Reshaping a nanobody against glycine cleavage system H protein

The target is a bacterial glycine cleavage system H protein, the lipoyl-bearing carrier that shuttles intermediates during glycine breakdown.

Target sequence: MIKKGLLYAKSHEWLNVDGKTATVGISDHAQDNLGDVVFIELPQVGQTIKKGESFGAVESVKAASDMYLPISGKILEVNSALENTPELLNSDPYGSWIVKLEILDEKELDSLLKDSEYKEED

Starting nanobody sequence: QVQLQESGGGSVQAGGSLKLSCAASGRIDSKYSIGWFRQAPGQDREFVATIKGNGRTNYADSVKGRFTISRDNAKNTGYLQMNSLKPEDTAVYYCAAAEGSMRRLPQHLDYWGQGTQVTVSS

The site consists mainly of strands bearing the target's Phe39, Glu41, Glu59, Ala64 and Asp66, with a loop at Val61 and Lys62. The nanobody, or binder, meets it through CDR2 (positions 52, 56 and 58) and CDR3 (around positions 100 to 109). Numbering runs sequentially along each chain, without an antibody scheme.

All structures and binding outcomes here come from computation, and none has been measured. Each step makes replacements in the binder and is compared with the working design, the best so far.

Step 1. How would binding shift if the binder took on M102G, R103L and H108D?

Prediction: It would likely weaken. The variant has no reliable pose. Binder Met102 rests against target Glu41, Arg103 forms a salt bridge with target Asp66, and His108 hydrogen-bonds to target Glu59. The replacements remove a packing side chain and a positive charge and put an acid near Glu59, so any could contribute.

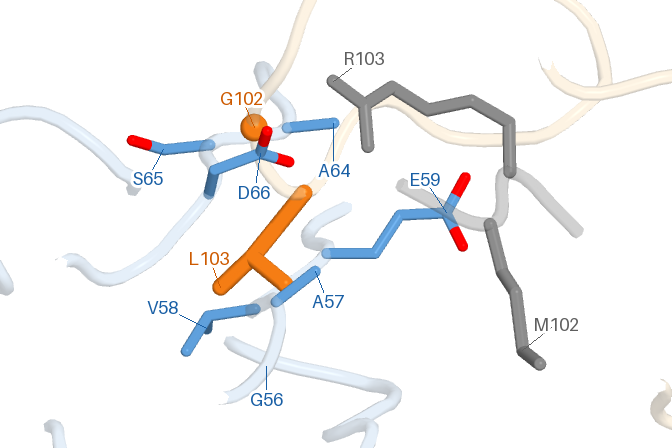
R103L and M102G overlaid on the earlier pose near target Glu59, Ala64 and Asp66, with old side chains gray, new ones orange and target residues blue. Dashes in these pictures mark polar contacts in a single prediction; the text follows the consensus of the predictions, so the two can differ.

Step 2. If S101H, M102R and R103N were made, would you call the result a stronger or weaker binder?

Prediction: Weaker. No convincing complex emerges. Histidine may crowd the spot where binder Ser101 hydrogen-bonds to target Ser54 and Asp66, and asparagine cannot keep Arg103's salt bridge. Arginine at 102 could in principle suit target Glu41, but its effect cannot be separated.

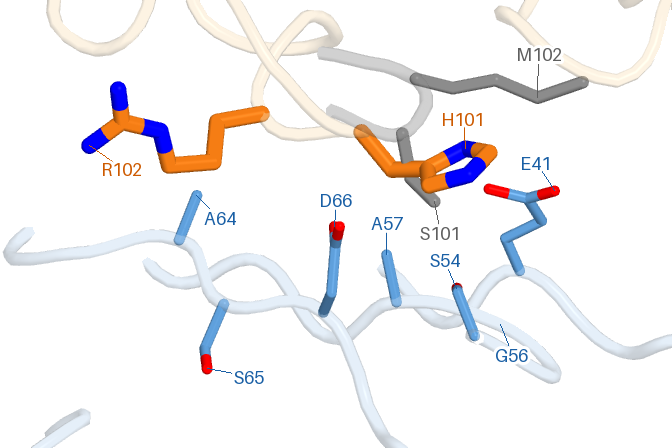
S101H and M102R overlaid on the earlier pose near target Glu41, Ser54 and Asp66.

Step 3. True or false: relative to the working design, R56S would favor binding.

Prediction: False; it would disfavor binding. Binder Arg56 forms a salt bridge with target Glu41 and a hydrogen bond to the backbone of target Leu42. Serine is short and uncharged, and the pose becomes uncertain, suggesting that the starting design leans on this arginine.

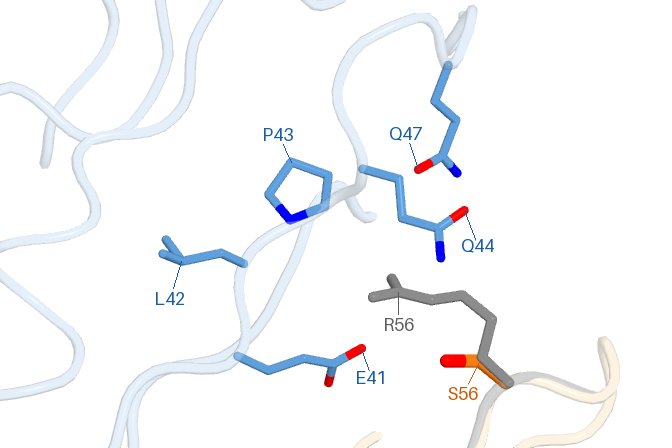
R56S overlaid on the earlier pose near target Glu41 and Leu42.

Step 4. What do R56P, G100E and R104Y do to binding?

Prediction: They weaken it. The variant cannot be placed with confidence. Proline gives up the polar contacts of binder Arg56, glutamate brings negative charge toward target Asp66, and tyrosine changes the side chain lying against target Phe39. Their shares in the loss are unknown.

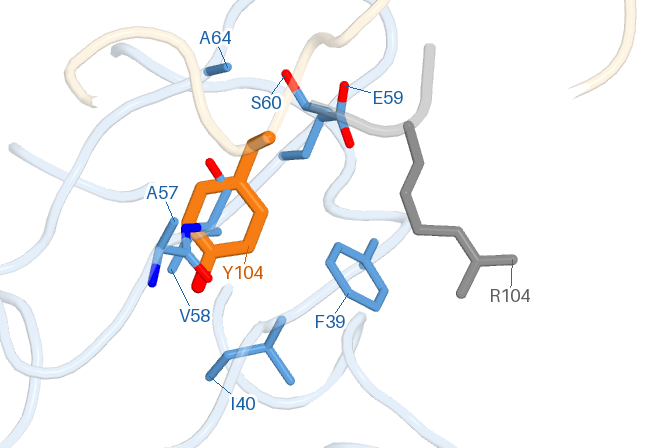
R104Y overlaid on the earlier pose near target Phe39 and Glu59.

Step 5. How would binding shift with R104H?

Prediction: It would probably not shift. Like arginine, binder His104 lies against target Phe39 and makes a backbone hydrogen bond to target Glu59. It adds a side-chain bond to Glu59, and binder Leu105 now touches target Val38. However, binder Ser101's backbone bond and Arg103's salt bridge to target Asp66 disappear. Gains and losses seem to cancel, and the starting design stays.

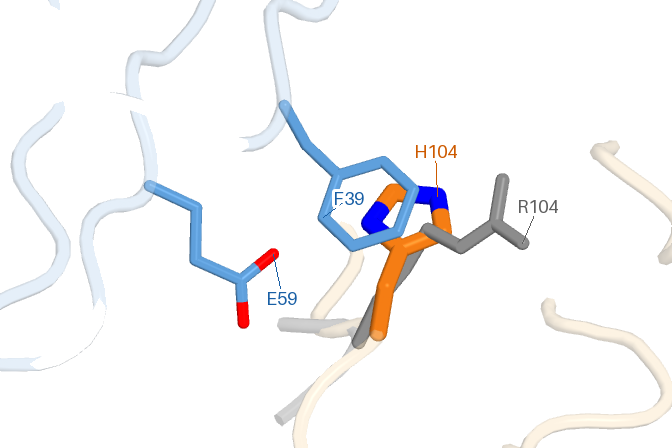
R104H beside target Phe39 and Glu59.

Step 6. With S101I and H108L, would the binder be stronger or weaker?

Prediction: Weaker. No dependable pose is found. Hydrophobic side chains cannot reproduce the hydrogen bonds from binder Ser101 to target Ser54 and Asp66, or from His108 to target Glu59 and the Ser60 backbone. Branched isoleucine may also be too bulky.

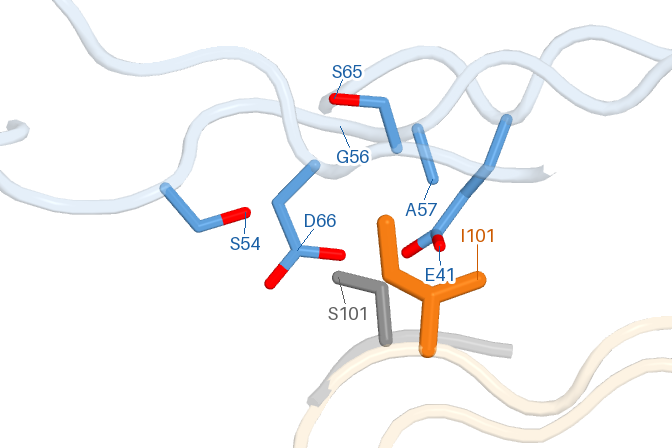
S101I overlaid on the earlier pose near target Ser54 and Asp66.

Step 7. True or false: S101G would favor binding.

Prediction: True, by a large margin. Binder Gly101 keeps the backbone hydrogen bond to target Asp66 while giving up serine's side-chain bonds to Ser54 and Asp66. The contacts alone do not explain the gain. Glycine may relieve crowding or allow a better loop conformation, which would fit the earlier losses with larger residues here. S101G joins the working design.

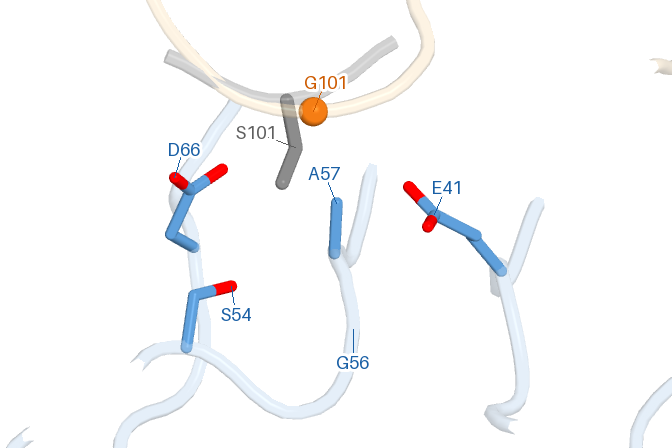
S101G near target Ser54, Ala57 and Asp66.

Step 8. What does G100D do to binding?

Prediction: It weakens binding greatly. Binder Gly100 only grazes target Asp66, whereas aspartate puts a negative charge close to that acid. Repulsion is the likely cause, showing how a position with little contact can still restrict the choice of residue.

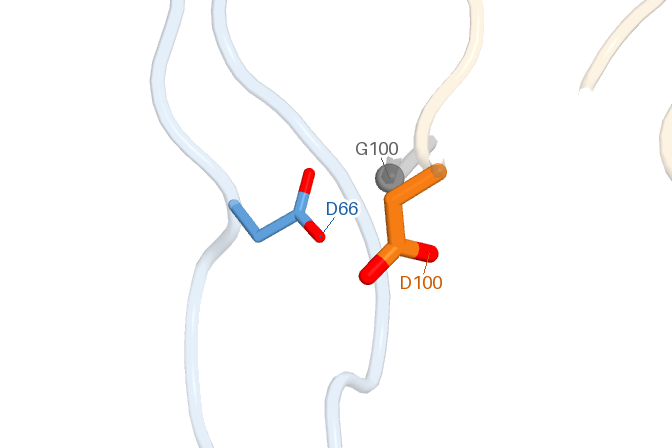
G100D beside target Asp66.

Step 9. How would binding shift if the binder took on R56K, R103I and L105D?

Prediction: It would likely weaken sharply. The pose is no longer reliable. Binder Arg56 now bonds to the target's Leu42 backbone and touches Gln44, contacts that lysine may not reproduce. Isoleucine cannot form Arg103's salt bridge, and aspartate puts an acid where Leu105 rests on target Glu59. The charge changes are plausible causes, though neither is isolated.

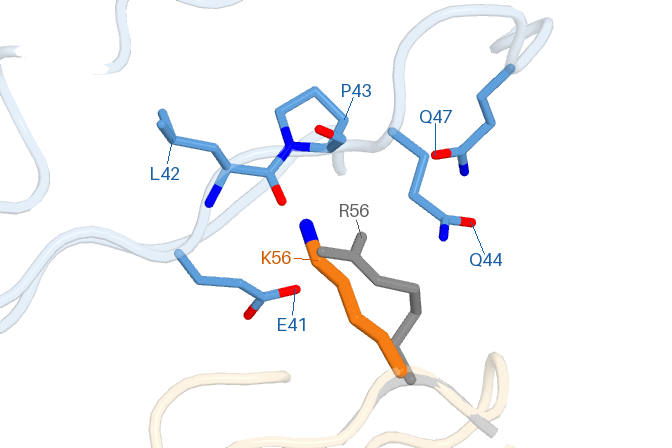
R56K overlaid on the earlier pose near target Glu41, Leu42 and Gln44.

Step 10. Would G100L and R104G give a stronger or weaker binder?

Prediction: Much weaker. No clear binding arrangement emerges. Leucine adds bulk near target Asp66, while glycine removes the side chain of binder Arg104 that covers target Phe39. Since histidine is tolerated at 104, the need there may be for coverage of the ring more than for arginine itself.

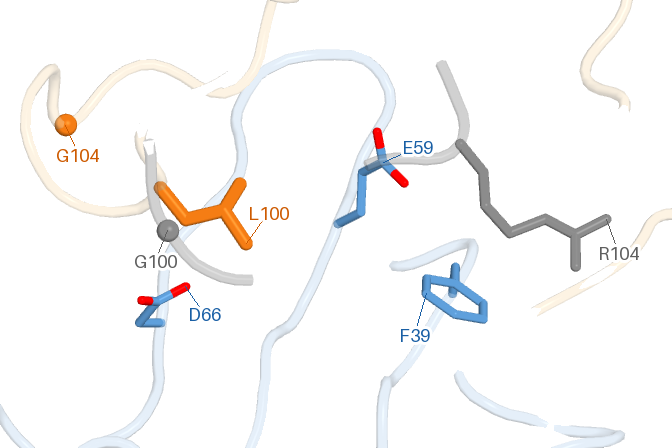
R104G and G100L overlaid on the earlier pose near target Phe39, Glu59 and Asp66.

Step 11. True or false: M102F, R103L and H108F would favor binding.

Prediction: False; they would strongly disfavor it. The variant has no trustworthy pose. Leucine forfeits binder Arg103's salt bridge to target Asp66, and phenylalanine cannot make His108's hydrogen bond to target Glu59. The ring at 102, where methionine touches target Phe39 and Glu41, cannot be judged apart from these changes.

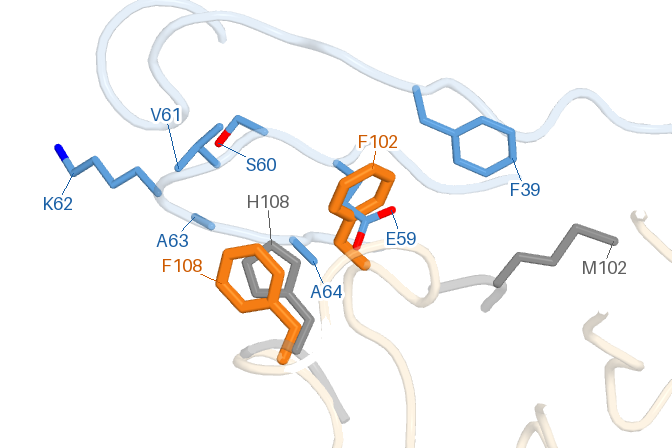
H108F and M102F overlaid on the earlier pose near target Phe39, Glu59, Ala63 and Ala64.

Step 12. What do K52S, N58T and G101S do to binding?

Prediction: They weaken it. Binder Ser52 loses lysine's salt bridge to target Glu41, while Thr58 touches target Phe39 as asparagine does. Ser101 only brushes the target and lacks glycine's backbone bond to Asp66, and binder Arg56 leaves target Gln44. Given step 7, the return to serine at 101 is the leading suspect.

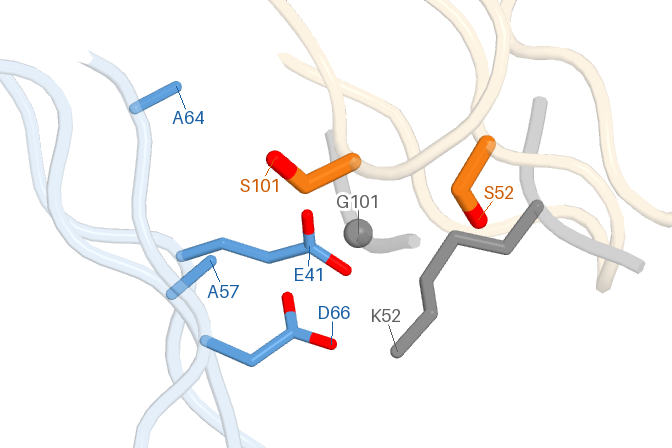
G101S and K52S near target Glu41, Ala57, Ala64 and Asp66.

Step 13. How would binding shift with R56S and M102F?

Prediction: It would probably strengthen. Binder Phe102 keeps methionine's packing against target Phe39 and Glu41 and its backbone bond to Glu41. Ser56 makes no lasting contact, and binder Asn58 slips away from Phe39. An aromatic ring may fit better beside Phe39, but neither replacement is isolated here. R56S alone is unfavorable in step 3, so its effect seems to depend on the surrounding sequence. Both are carried forward.

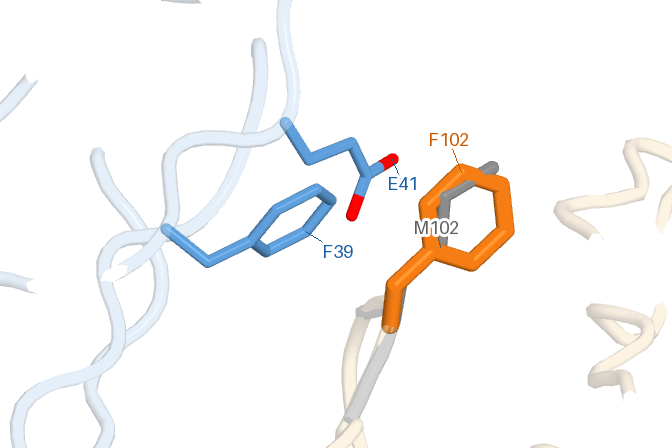
M102F beside target Phe39 and Glu41.

Step 14. If F102L and L105F were made, would the binder be stronger or weaker?

Prediction: Much weaker. Binder Leu102 keeps the contacts of phenylalanine. Phe105 retains leucine's hold on target Glu59 and also reaches target Val38 and Val61, while binder Asn58 returns to Phe39. These added contacts do not explain the loss. The larger ring at 105 might strain the loop's fit.

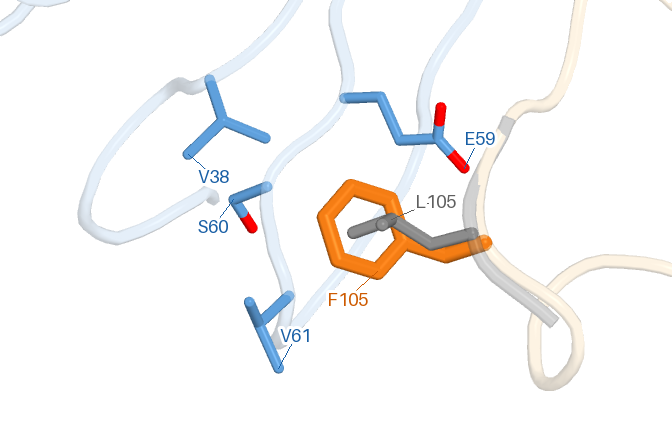
L105F near target Val38, Glu59 and Val61.

Step 15. True or false: S56R, N58S and L109Y would favor binding.

Prediction: False; they would disfavor it. Binder Arg56 regains its salt bridge to target Glu41 and its bond to the Leu42 backbone. Ser58 loses asparagine's faint touch on target Phe39, and neither leucine nor tyrosine at 109 makes steady contact. The cause is unclear, but a restored salt bridge does not guarantee a better prediction.

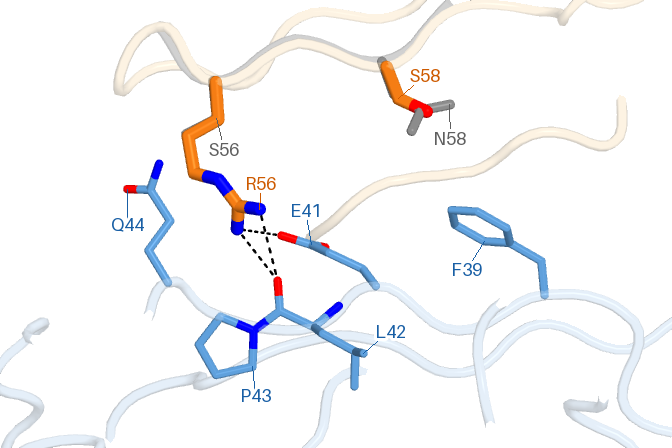
S56R and N58S near target Phe39, Glu41 and Leu42.

Step 16. What do K52S, N58S and F102L do to binding?

Prediction: They strengthen it. Binder Ser52 gives up the salt bridge to target Glu41, but Ser56 now touches and hydrogen-bonds to that glutamate. Ser58 settles against target Phe39, and Leu102 preserves the contacts with both residues. Smaller side chains may let CDR2 sit closer. Each of these replacements appears earlier in a losing combination, so the credit belongs to the set, and Phe105 becomes the likelier cause in step 14. All three enter the working design.

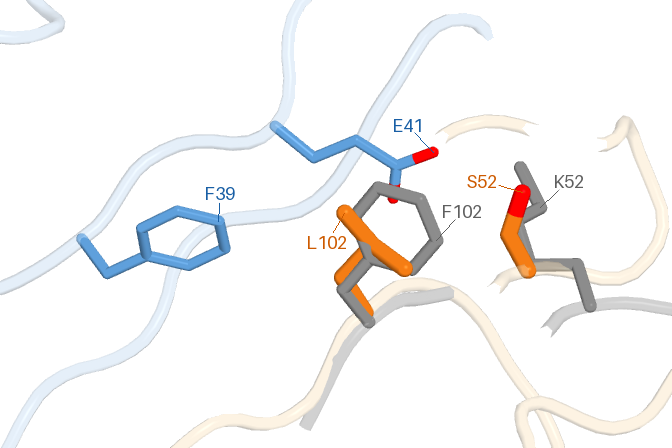
F102L and K52S beside target Phe39 and Glu41.

Step 17. How would binding shift with R103P and Q107E?

Prediction: It would likely weaken sharply. No credible pose remains. Proline removes binder Arg103's salt bridge to target Asp66 and constrains the backbone. Glutamate lacks the amide with which Gln107 can donate a hydrogen bond to the target's Val61 backbone, and it adds negative charge near an acidic surface. Either could be responsible.

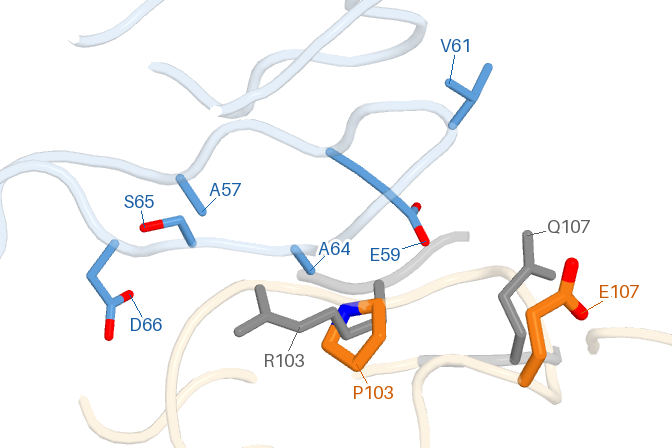
R103P and Q107E overlaid on the earlier pose near target Val61, Ala64 and Asp66.

The best design overall comes from step 16 and carries K52S, R56S, N58S, S101G and M102L. It has a confidently modelled interface and is predicted to bind far better than the starting nanobody.

Final sequence: QVQLQESGGGSVQAGGSLKLSCAASGRIDSKYSIGWFRQAPGQDREFVATISGNGSTSYADSVKGRFTISRDNAKNTGYLQMNSLKPEDTAVYYCAAAEGGLRRLPQHLDYWGQGTQVTVSS

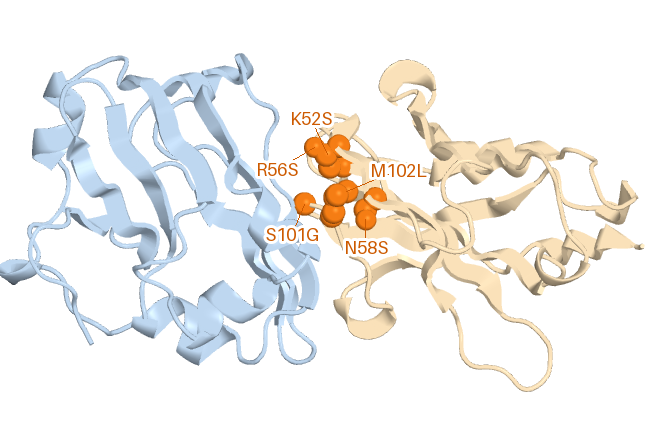
The final complex, with the target pale blue, the binder pale orange and side chains that differ from the start as orange spheres.

For this target, the predictions favor a CDR3 that makes backbone hydrogen bonds to the target's Glu41, Glu59 and Asp66. Glycine at binder position 101 is the clearest single gain, and glycine is also the best residue tried at 100. Position 102 suits a hydrophobic side chain against target Phe39 and Glu41, with leucine and phenylalanine both appearing in improved designs. Position 104 accepts arginine or histidine against Phe39.

The predictions also favor keeping binder Arg103 paired with target Asp66, Leu105 against Glu59, Gln107 bonded to the Val61 backbone, and His108 against Glu59, Ala63 and Ala64, although these positions are only ever changed alongside others. In CDR2, serines at 52, 56 and 58 work together once Gly101 and Leu102 are present.

The clearest thing to avoid is an acid at binder position 100, beside target Asp66. Combinations that add acids elsewhere in CDR3, enlarge 101 or put phenylalanine at 105 are also predicted to bind less well. Close fit appears to matter more here than additional contacts.